Nanobody design against a bacterial heavy metal transport/detoxification protein

The binder covers an acidic helix of this heavy metal transport/detoxification protein, along with the short loop and the strand that follow it. Every statement about structure or binding here rests on computation, with no experiment behind it.

Target: MQTVTIIIKGMTCMGCVNSVKAVLKNLSGIAQVEVTLQPAQATIQYDSNNINIDQIEEAIVDAGFEVVN

Starting nanobody: QVQLVESGGGLVQPGGSLRLSCAASGFTLSYYGMGWFRQDPGKEREFVAALAARDGSTAYADSVKGRFTISRDNAKNTLYLQMNNPKPEDTAVYYCARDRVRREPEEPEYYNYWGQGTQVTVSS

Modelled complex:
């Protein structure tokens, strides 16, 4: 299990938080997801054997948000 | 599924013009950095131009600056490369590519989806 924190731009309300949570929890290999507004970020525990950080970041981007690297 | 399909290649005379298209499906093109690369047989892929995610900032290889223009049409989900004043050394297979979310635009390894390529031949 690995943990990553991803800073997310464009996430400004609880509806956005819920959207990001839903998108990330639908991915295979995700164990835990914590999404906050202040700071605007997601903290994800994932199985690096099943999913990589590119796939996690692409899911957030495809939902309409920007990922800060 | 992510797909990139290039078109518009062909034979062009030096000093003429040609526009390449890259139709994207399975993702919103403006959310990602996009690039054009080219390749001669037996050589590595060479960077041509890039368009940044969202704000659309551009970068060009020195060899094409002032002659080629990268652009996109968000309504058509399509990337373009306008090739003005082409030279024989611009002859190559041209590929469009989508980057790995906010990576360096000039390095091919930072792109994880590629089109099939379209041949451009500039007569001498």
């Amino acid at each position: 299990m690995q943990t990553v924190t991803i800073i997310i731009k464009g996430m400004t309300c609880m509806g956005c938080v819920n959207s990001v949570k839903a998108v990330l929890k639908n991915l295979s290999g995700i164990a835990q997801v914590e999404v906050t507004l202040q700071p605007a970020q997601a903290t994800i525990q994932y199985d690096s054997n099943n999913i990589n950080i590119d796939q996690i970041e692409e899911a957030i981007v495809d939902a309409g948000f920007e990922v800060v690297n | 599924q992510v797909q990139l399909v290039e078109s518009g290649g062909g034979l062009v005379q030096p000093g003429g013009s040609l526009r390449l298209s890259c139709a994207a499906s399975g993702f919103t093109l403006s959310y990602y950095g996009m690039g054009w690369f080219r390749q001669d047989p037996g050589k590595e892929r060479e960077f041509v131009a890039a368009l940044a995610a969202r704000d659309g900032s551009t970068a060009y290889a020195d060899s094409v600056k002032g002659r080629f223009t990268i652009s996109r049409d968000n309504a058509k989900n399509t990337l373009y490369l306008q090739m003005n004043n082409p030279k024989p050394e611009d002859t190559a297979v041209y590929y469009c590519a989508r980057d790995r979310v906010r990576r360096e635009p000039e390095e091919p390894e930072y792109y994880n989806y590629w089109g099939q390529g379209t041949q451009v031949t500039v007569s001498s």

Numbering is sequential along each chain rather than by an antibody scheme. The target helix presents Asp54, Glu57, Glu58, Val61 and Asp62, followed by Gly64 and Phe65 in the loop, Glu66 to Val68 in the strand, and finally Asn69. The binder meets them with Tyr31 and Tyr32 in CDR1, Arg54 in CDR2, and Arg98, residues 100 to 103 and Asn112 in CDR3. All substitutions are in the binder, and the starting design is the first lead.

1. Asp99Gln + Val101Pro + Arg102Thr is expected to raise affinity greatly. Val101 touched target Glu57, Val61 and Val67 and made a backbone hydrogen bond to Asn69; Pro101 rests on Glu57 and Glu58. Thr102 keeps the old arginine's contacts with target Val67 and Asn69, adds Val68, and hydrogen-bonds to Asn69 through backbone and side chain. Position 99 makes no steady contact either way. Binder Tyr32 gains a bond to the target's Glu58 backbone, while binder Arg54 loses its salt bridge to Glu66. A stiffer loop and a compact polar residue beside the strand may explain the gain, though no substitution is isolated. This becomes the current lead.

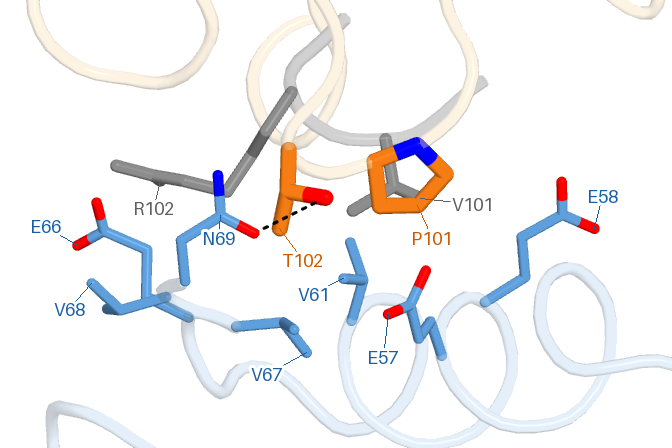
Arg102Thr and Val101Pro near target Glu57, Glu58, Val61 and Glu66 to Asn69, with old side chains gray, new ones orange and target residues blue. Only one of the repeated predictions is pictured each time, with dashes for its possible hydrogen bonds; the description keeps to bonds found in a majority of the models.

2. The Tyr31Pro + Tyr32Phe + Asn112Arg variant is predicted to bind far worse, and has no reliable pose. In the lead, Tyr31 covers target Val61 and Gly64, Tyr32 hydrogen-bonds to Asp62 and the Glu58 backbone, and Asn112 bonds to Glu58. Proline removes an aromatic face and phenylalanine a hydroxyl, either of which could matter.

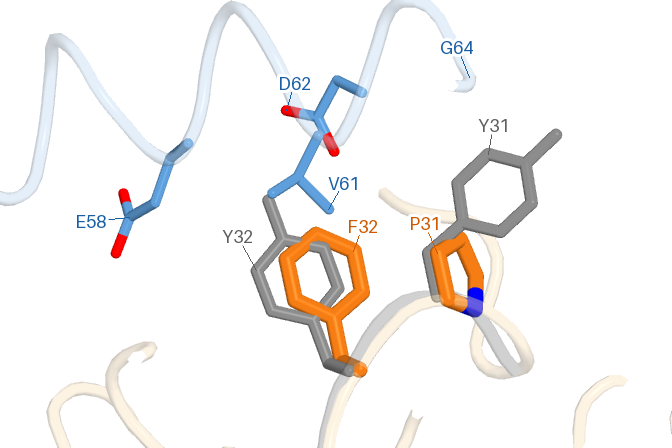
Tyr32Phe and Tyr31Pro laid onto the lead's pose, near target Glu58, Val61, Asp62 and Gly64.

3. With Arg54Tyr + Arg100Lys, predicted affinity worsens sharply. Binder Arg54 held the target's Phe65 backbone and Glu66, and Arg100 formed a salt bridge with target Asp54. The nanobody now sits differently, with Tyr54 against target Lys25 and Asn26 and Lys100 grazing Ser28 and Asn50. The arginines may help fix its position.

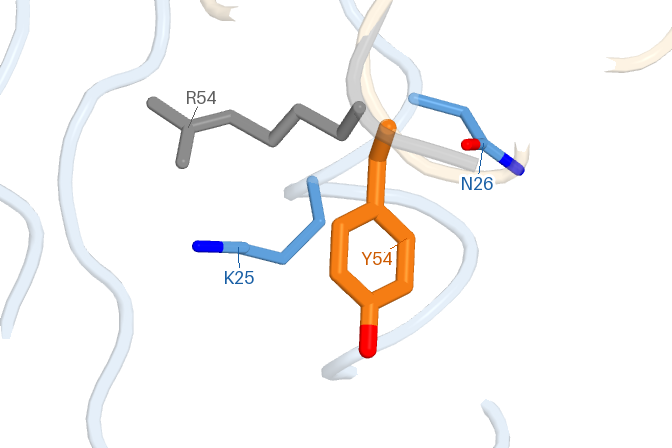
Arg54Tyr near target Lys25 and Asn26, with the old binder laid onto the new pose.

4. When Pro101Val + Thr102Arg + Arg103Phe enters the current lead, modelled binding declines steeply and the complex cannot be placed with confidence. Two substitutions restore starting residues, giving up proline against the target helix and threonine beside Asn69. The third replaces an arginine that by now only brushes target Asp54.

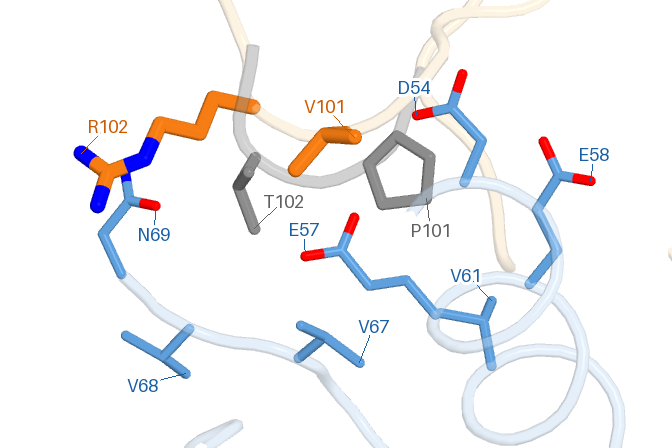
Thr102Arg and Pro101Val laid onto the lead's pose, near target Asp54, Glu57, Glu58, Val61 and Val67 to Asn69.

5. The computed effect of Tyr32Phe + Arg54Glu + Arg103Ser is strongly detrimental, leaving the pose uncertain. Beyond removing the Tyr32 hydroxyl and the marginal Arg103 contact, it puts a carboxylate where binder Arg54 lay against target Glu66. Repulsion is a plausible contributor.

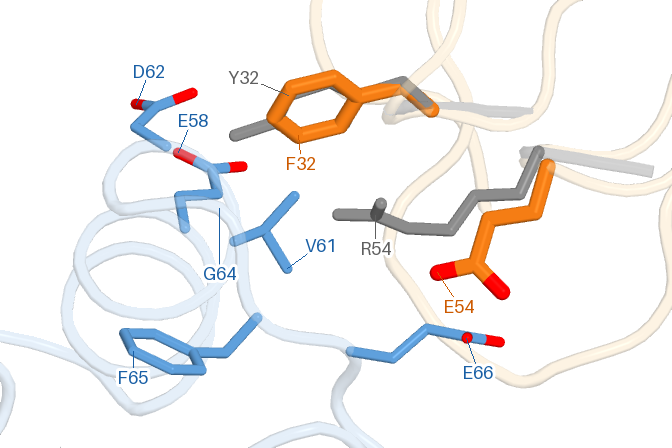
Tyr32Phe and Arg54Glu laid onto the lead's pose, near target Glu58, Val61, Asp62 and Gly64 to Glu66.

6. For Thr102Tyr + Tyr113Ala, the prediction is much reduced binding. Tyr102 keeps target Val67 and the backbone bond to Asn69, but loses Val68 and the side-chain bond. Ala113 gives up a faint touch on target Glu58. Binder Arg54 trades its Phe65 backbone bond for a Glu66 salt bridge, and Pro101 reaches target Val61. The bulky ring probably fits the strand less well than threonine, although the alanine may contribute.

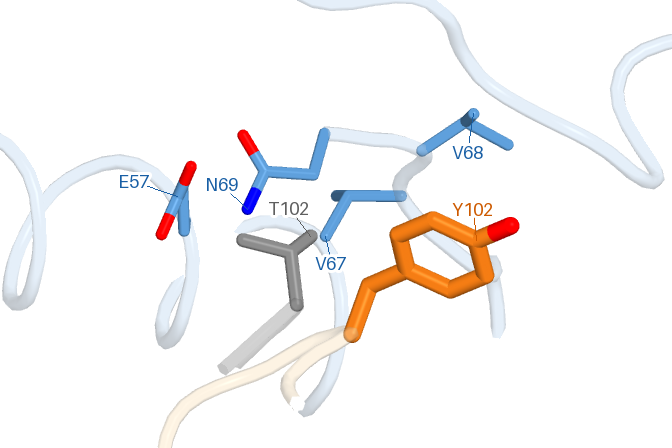
Thr102Tyr near target Glu57, Val67, Val68 and Asn69.

7. Arg98Gln + Thr102Arg + Asn112Lys is expected to lower affinity greatly, and yields no dependable pose. Target Glu58 has a salt bridge from Arg98 and a hydrogen bond from Asn112 in the lead. Both partners change here, together with the threonine that holds target Asn69.

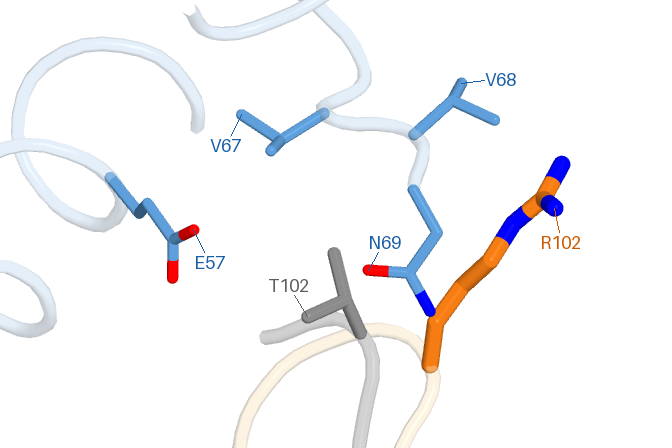
Thr102Arg laid onto the lead's pose, near target Glu57 and Val67 to Asn69.

8. The Pro101Val + Thr102Arg + Arg103Ser variant is predicted to bind far worse, again without a settled pose. It repeats round 4 with a small polar residue at 103, so phenylalanine's bulk is unlikely to be the whole explanation. Both variants surrender the Pro101 and Thr102 contacts, but both also lack Arg103.

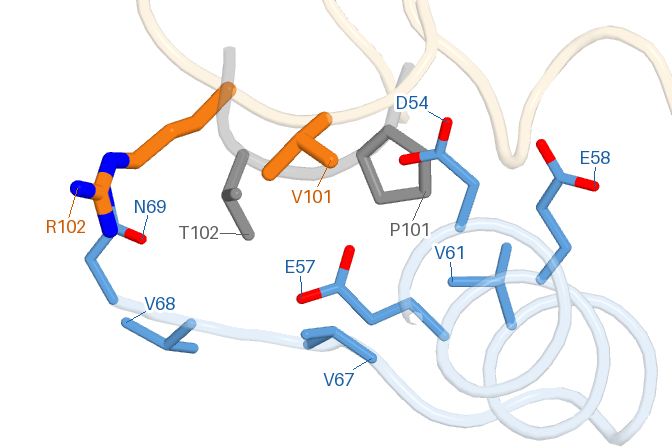
Thr102Arg and Pro101Val laid onto the lead's pose, beside target Asp54, Glu57, Glu58, Val61 and Val67 to Asn69.

9. With Tyr110Asp + Tyr113Lys, predicted affinity improves. Neither new CDR3 residue steadily touches the target, and of the old pair only Tyr113 grazed Glu58. Pro101 gains target Val61, but it did so in round 6 too, so the contacts do not explain the result. An indirect effect on loop shape is possible. This becomes the current lead, in which binder Arg54 bonds to the target's Gly64 backbone and Asn112 to both Asp54 and Glu58.

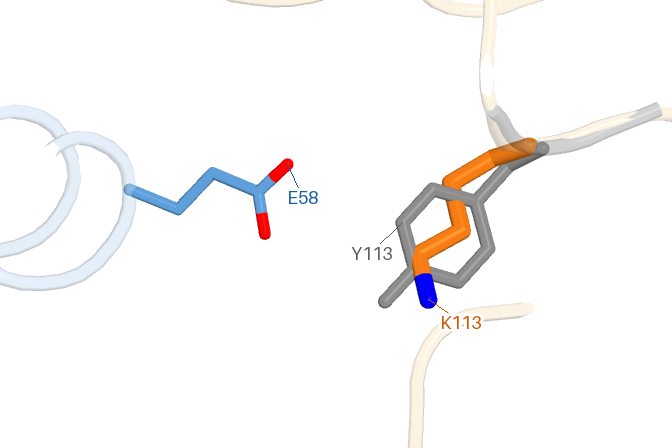
Tyr113Lys near target Glu58.

10. When Arg54Lys + Pro101Glu is introduced, modelled binding falls sharply and no clear pose emerges. Pro101 lay against target Glu57, Glu58 and Val61, a setting likely to repel glutamate. Lysine preserves the charge at binder position 54 but lacks arginine's broad hydrogen-bonding group.

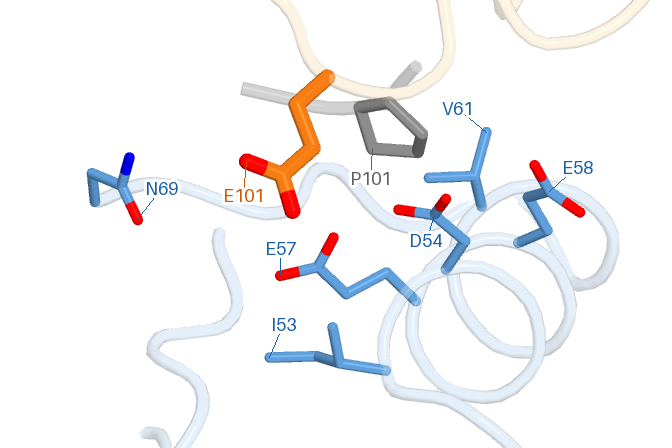
Pro101Glu laid onto the lead's pose, near target Ile53, Asp54, Glu57, Glu58, Val61 and Asn69.

11. The computed effect of Tyr31Glu + Tyr32Arg + Arg54Ala is severely unfavorable, with the pose unresolved. Charged chains replace both rings over target Val61, and alanine cannot reproduce arginine's hold on Gly64 and Glu66. Val61 probably needs nonpolar cover despite its acidic neighbors.

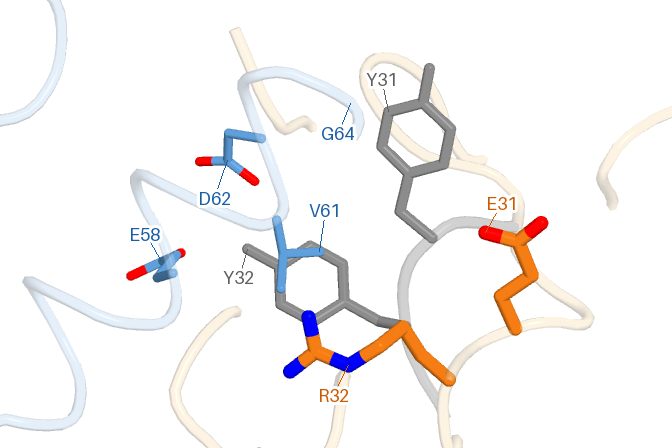
Tyr32Arg and Tyr31Glu near target Glu58, Val61, Asp62 and Gly64.

12. For Tyr31Asp + Thr102Val + Asn112Tyr, the prediction is far weaker binding and no trustworthy pose. Valine matches threonine's shape but lacks the hydroxyl for bonding to target Asn69. Asp31 brings an acid toward target Asp62, and a large ring replaces the amide that linked target Asp54 and Glu58.

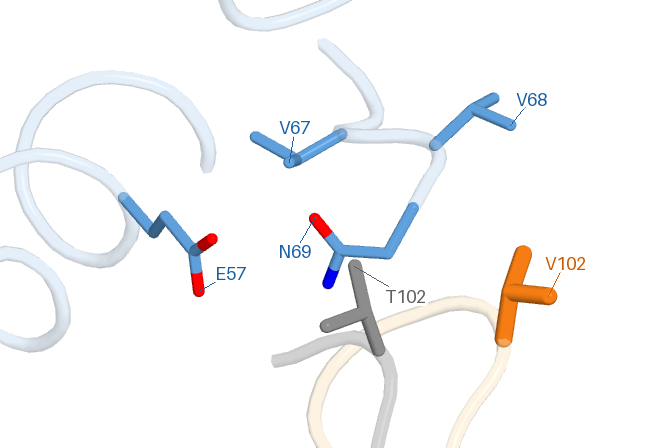
Thr102Val near target Glu57 and Val67 to Asn69.

13. Arg54Gly + Arg100Glu is expected to cut affinity heavily, and the binder's placement becomes uncertain. Glycine removes the side chain that lay along target Glu66, while Glu100 turns a salt-bridge partner of target Asp54 into a like charge.

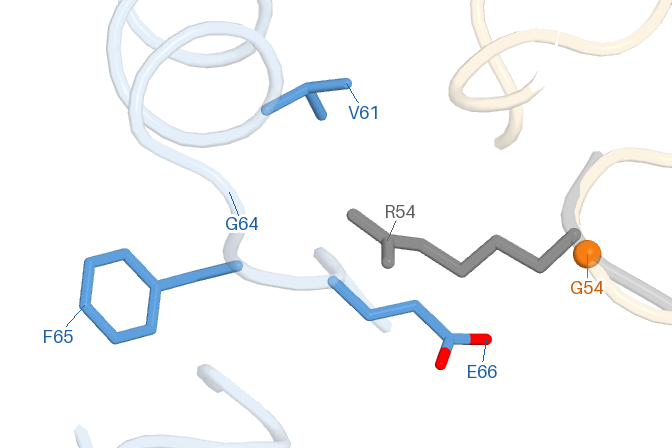
Arg54Gly laid onto the lead's pose, near target Val61 and Gly64 to Glu66.

14. The Tyr31Arg + Pro101Thr variant is predicted to bind much worse, with no convincing pose. Both original residues touch target Val61. More polar, more flexible replacements may cover it poorly, even though arginine's charge suits nearby target Asp62.

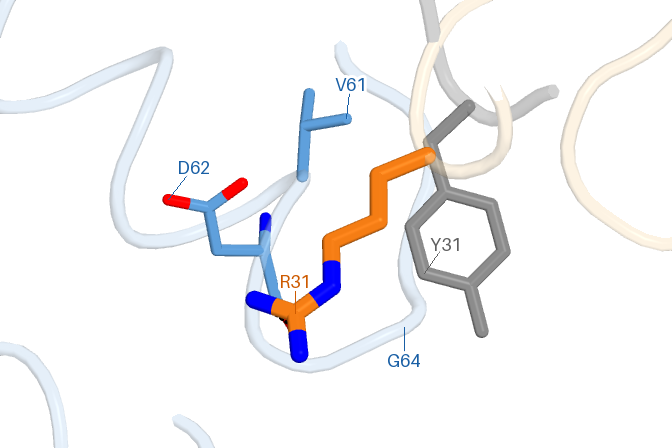
Tyr31Arg near target Val61, Asp62 and Gly64.

15. With Tyr32Phe + Arg54Tyr + Thr102Ser, predicted affinity drops steeply and the pose is undetermined. Serine keeps a hydroxyl but loses a methyl group beside target Val67 and Val68. The binder also gives up the Tyr32 hydroxyl and the Arg54 bond to target Gly64, so serine itself cannot be judged.

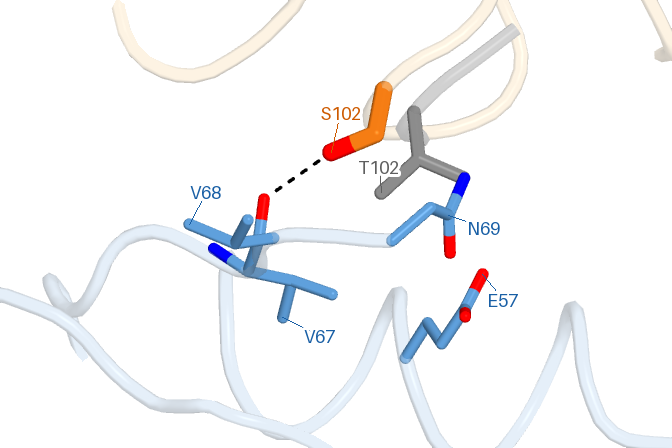
Thr102Ser near target Glu57 and Val67 to Asn69.

16. When Tyr31Arg + Arg100Asp enters the current lead, modelled binding declines greatly, leaving no firm pose. As in round 13, an acid replaces the partner of target Asp54, and as in round 14, a ring is taken from target Val61. Either could be responsible.

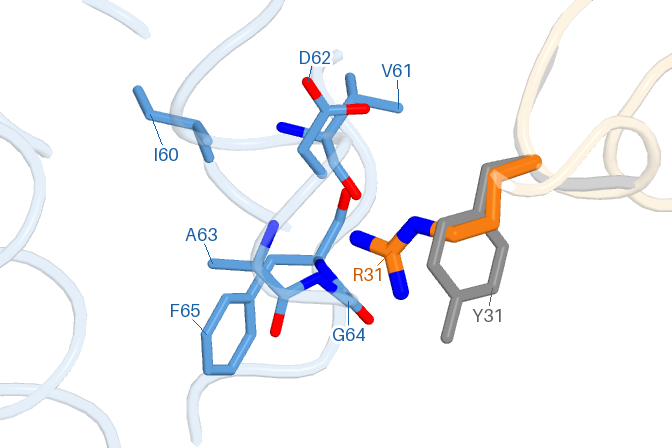
Tyr31Arg laid onto the lead's pose, near target Ile60 to Phe65.

17. The computed effect of Phe27Leu + Tyr31Gln + Tyr32Trp is markedly detrimental. Trp32 still lies against target Glu58, Val61 and Asp62 but makes neither of tyrosine's hydrogen bonds. Gln31 only skims the patch Tyr31 covered, and Leu27 loses a slight touch on target Asp62. Binder Arg103 gains a salt bridge to target Asp54 as Arg100 loses its packing there. Aromatic bulk at 32 appears insufficient to hold this region.

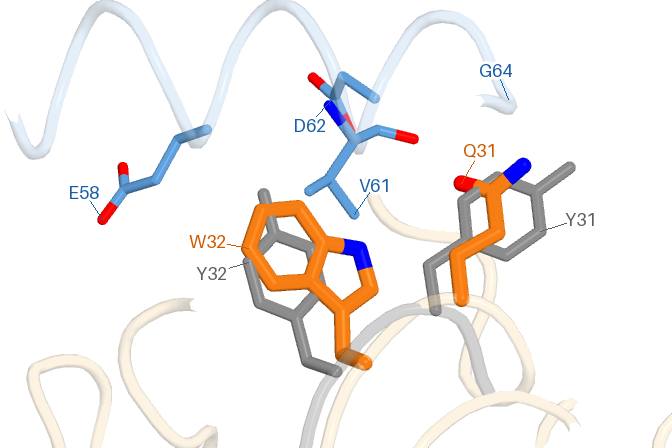
Tyr32Trp and Tyr31Gln near target Glu58, Val61, Asp62 and Gly64.

18. For Arg54His + Arg100Tyr + Asn112His, the prediction is greatly reduced binding, without a reliable pose. Largely neutral rings replace two arginines and an amide, probably weakening the polar links to target Gly64, Asp54 and Glu58.

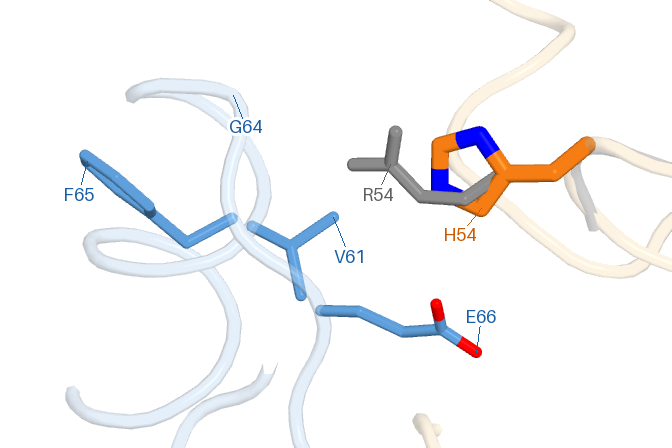
Arg54His laid onto the lead's pose, near target Val61 and Gly64 to Glu66.

The best design is that of round 9, carrying Asp99Gln + Val101Pro + Arg102Thr + Tyr110Asp + Tyr113Lys. It is predicted to bind far better than the start, with a confidently modelled interface.

Final nanobody: QVQLVESGGGLVQPGGSLRLSCAASGFTLSYYGMGWFRQDPGKEREFVAALAARDGSTAYADSVKGRFTISRDNAKNTLYLQMNNPKPEDTAVYYCARQRPTREPEEPEDYNKWGQGTQVTVSS

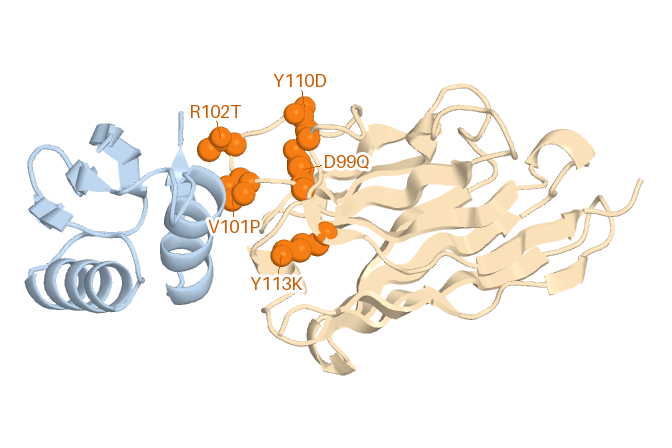
The final complex, with the target pale blue, the binder pale orange and side chains that differ from the start as orange spheres.

The predictions favor a binder that covers target Val61 and pairs with the acids around it. That means tyrosines at binder positions 31 and 32, the second hydrogen-bonding to Asp62 and the Glu58 backbone, and a compact proline at 101. Arg98 and Arg100 supply salt bridges to target Glu58 and Asp54, and Asn112 bonds to both. Binder Arg54 holds the target's loop backbone and lies along Glu66, while small, polar Thr102 fits against Val67 to Asn69.

The predictions disfavor acids at binder positions 31, 54, 100 and 101, loss of either CDR1 tyrosine, and bulky residues at 102 or 112. Even conservative swaps appear only in variants predicted to bind worse, whereas peripheral positions 110 and 113 accept charged residues. Because every round combines substitutions, these preferences are inferences, and single substitutions would be needed to separate them.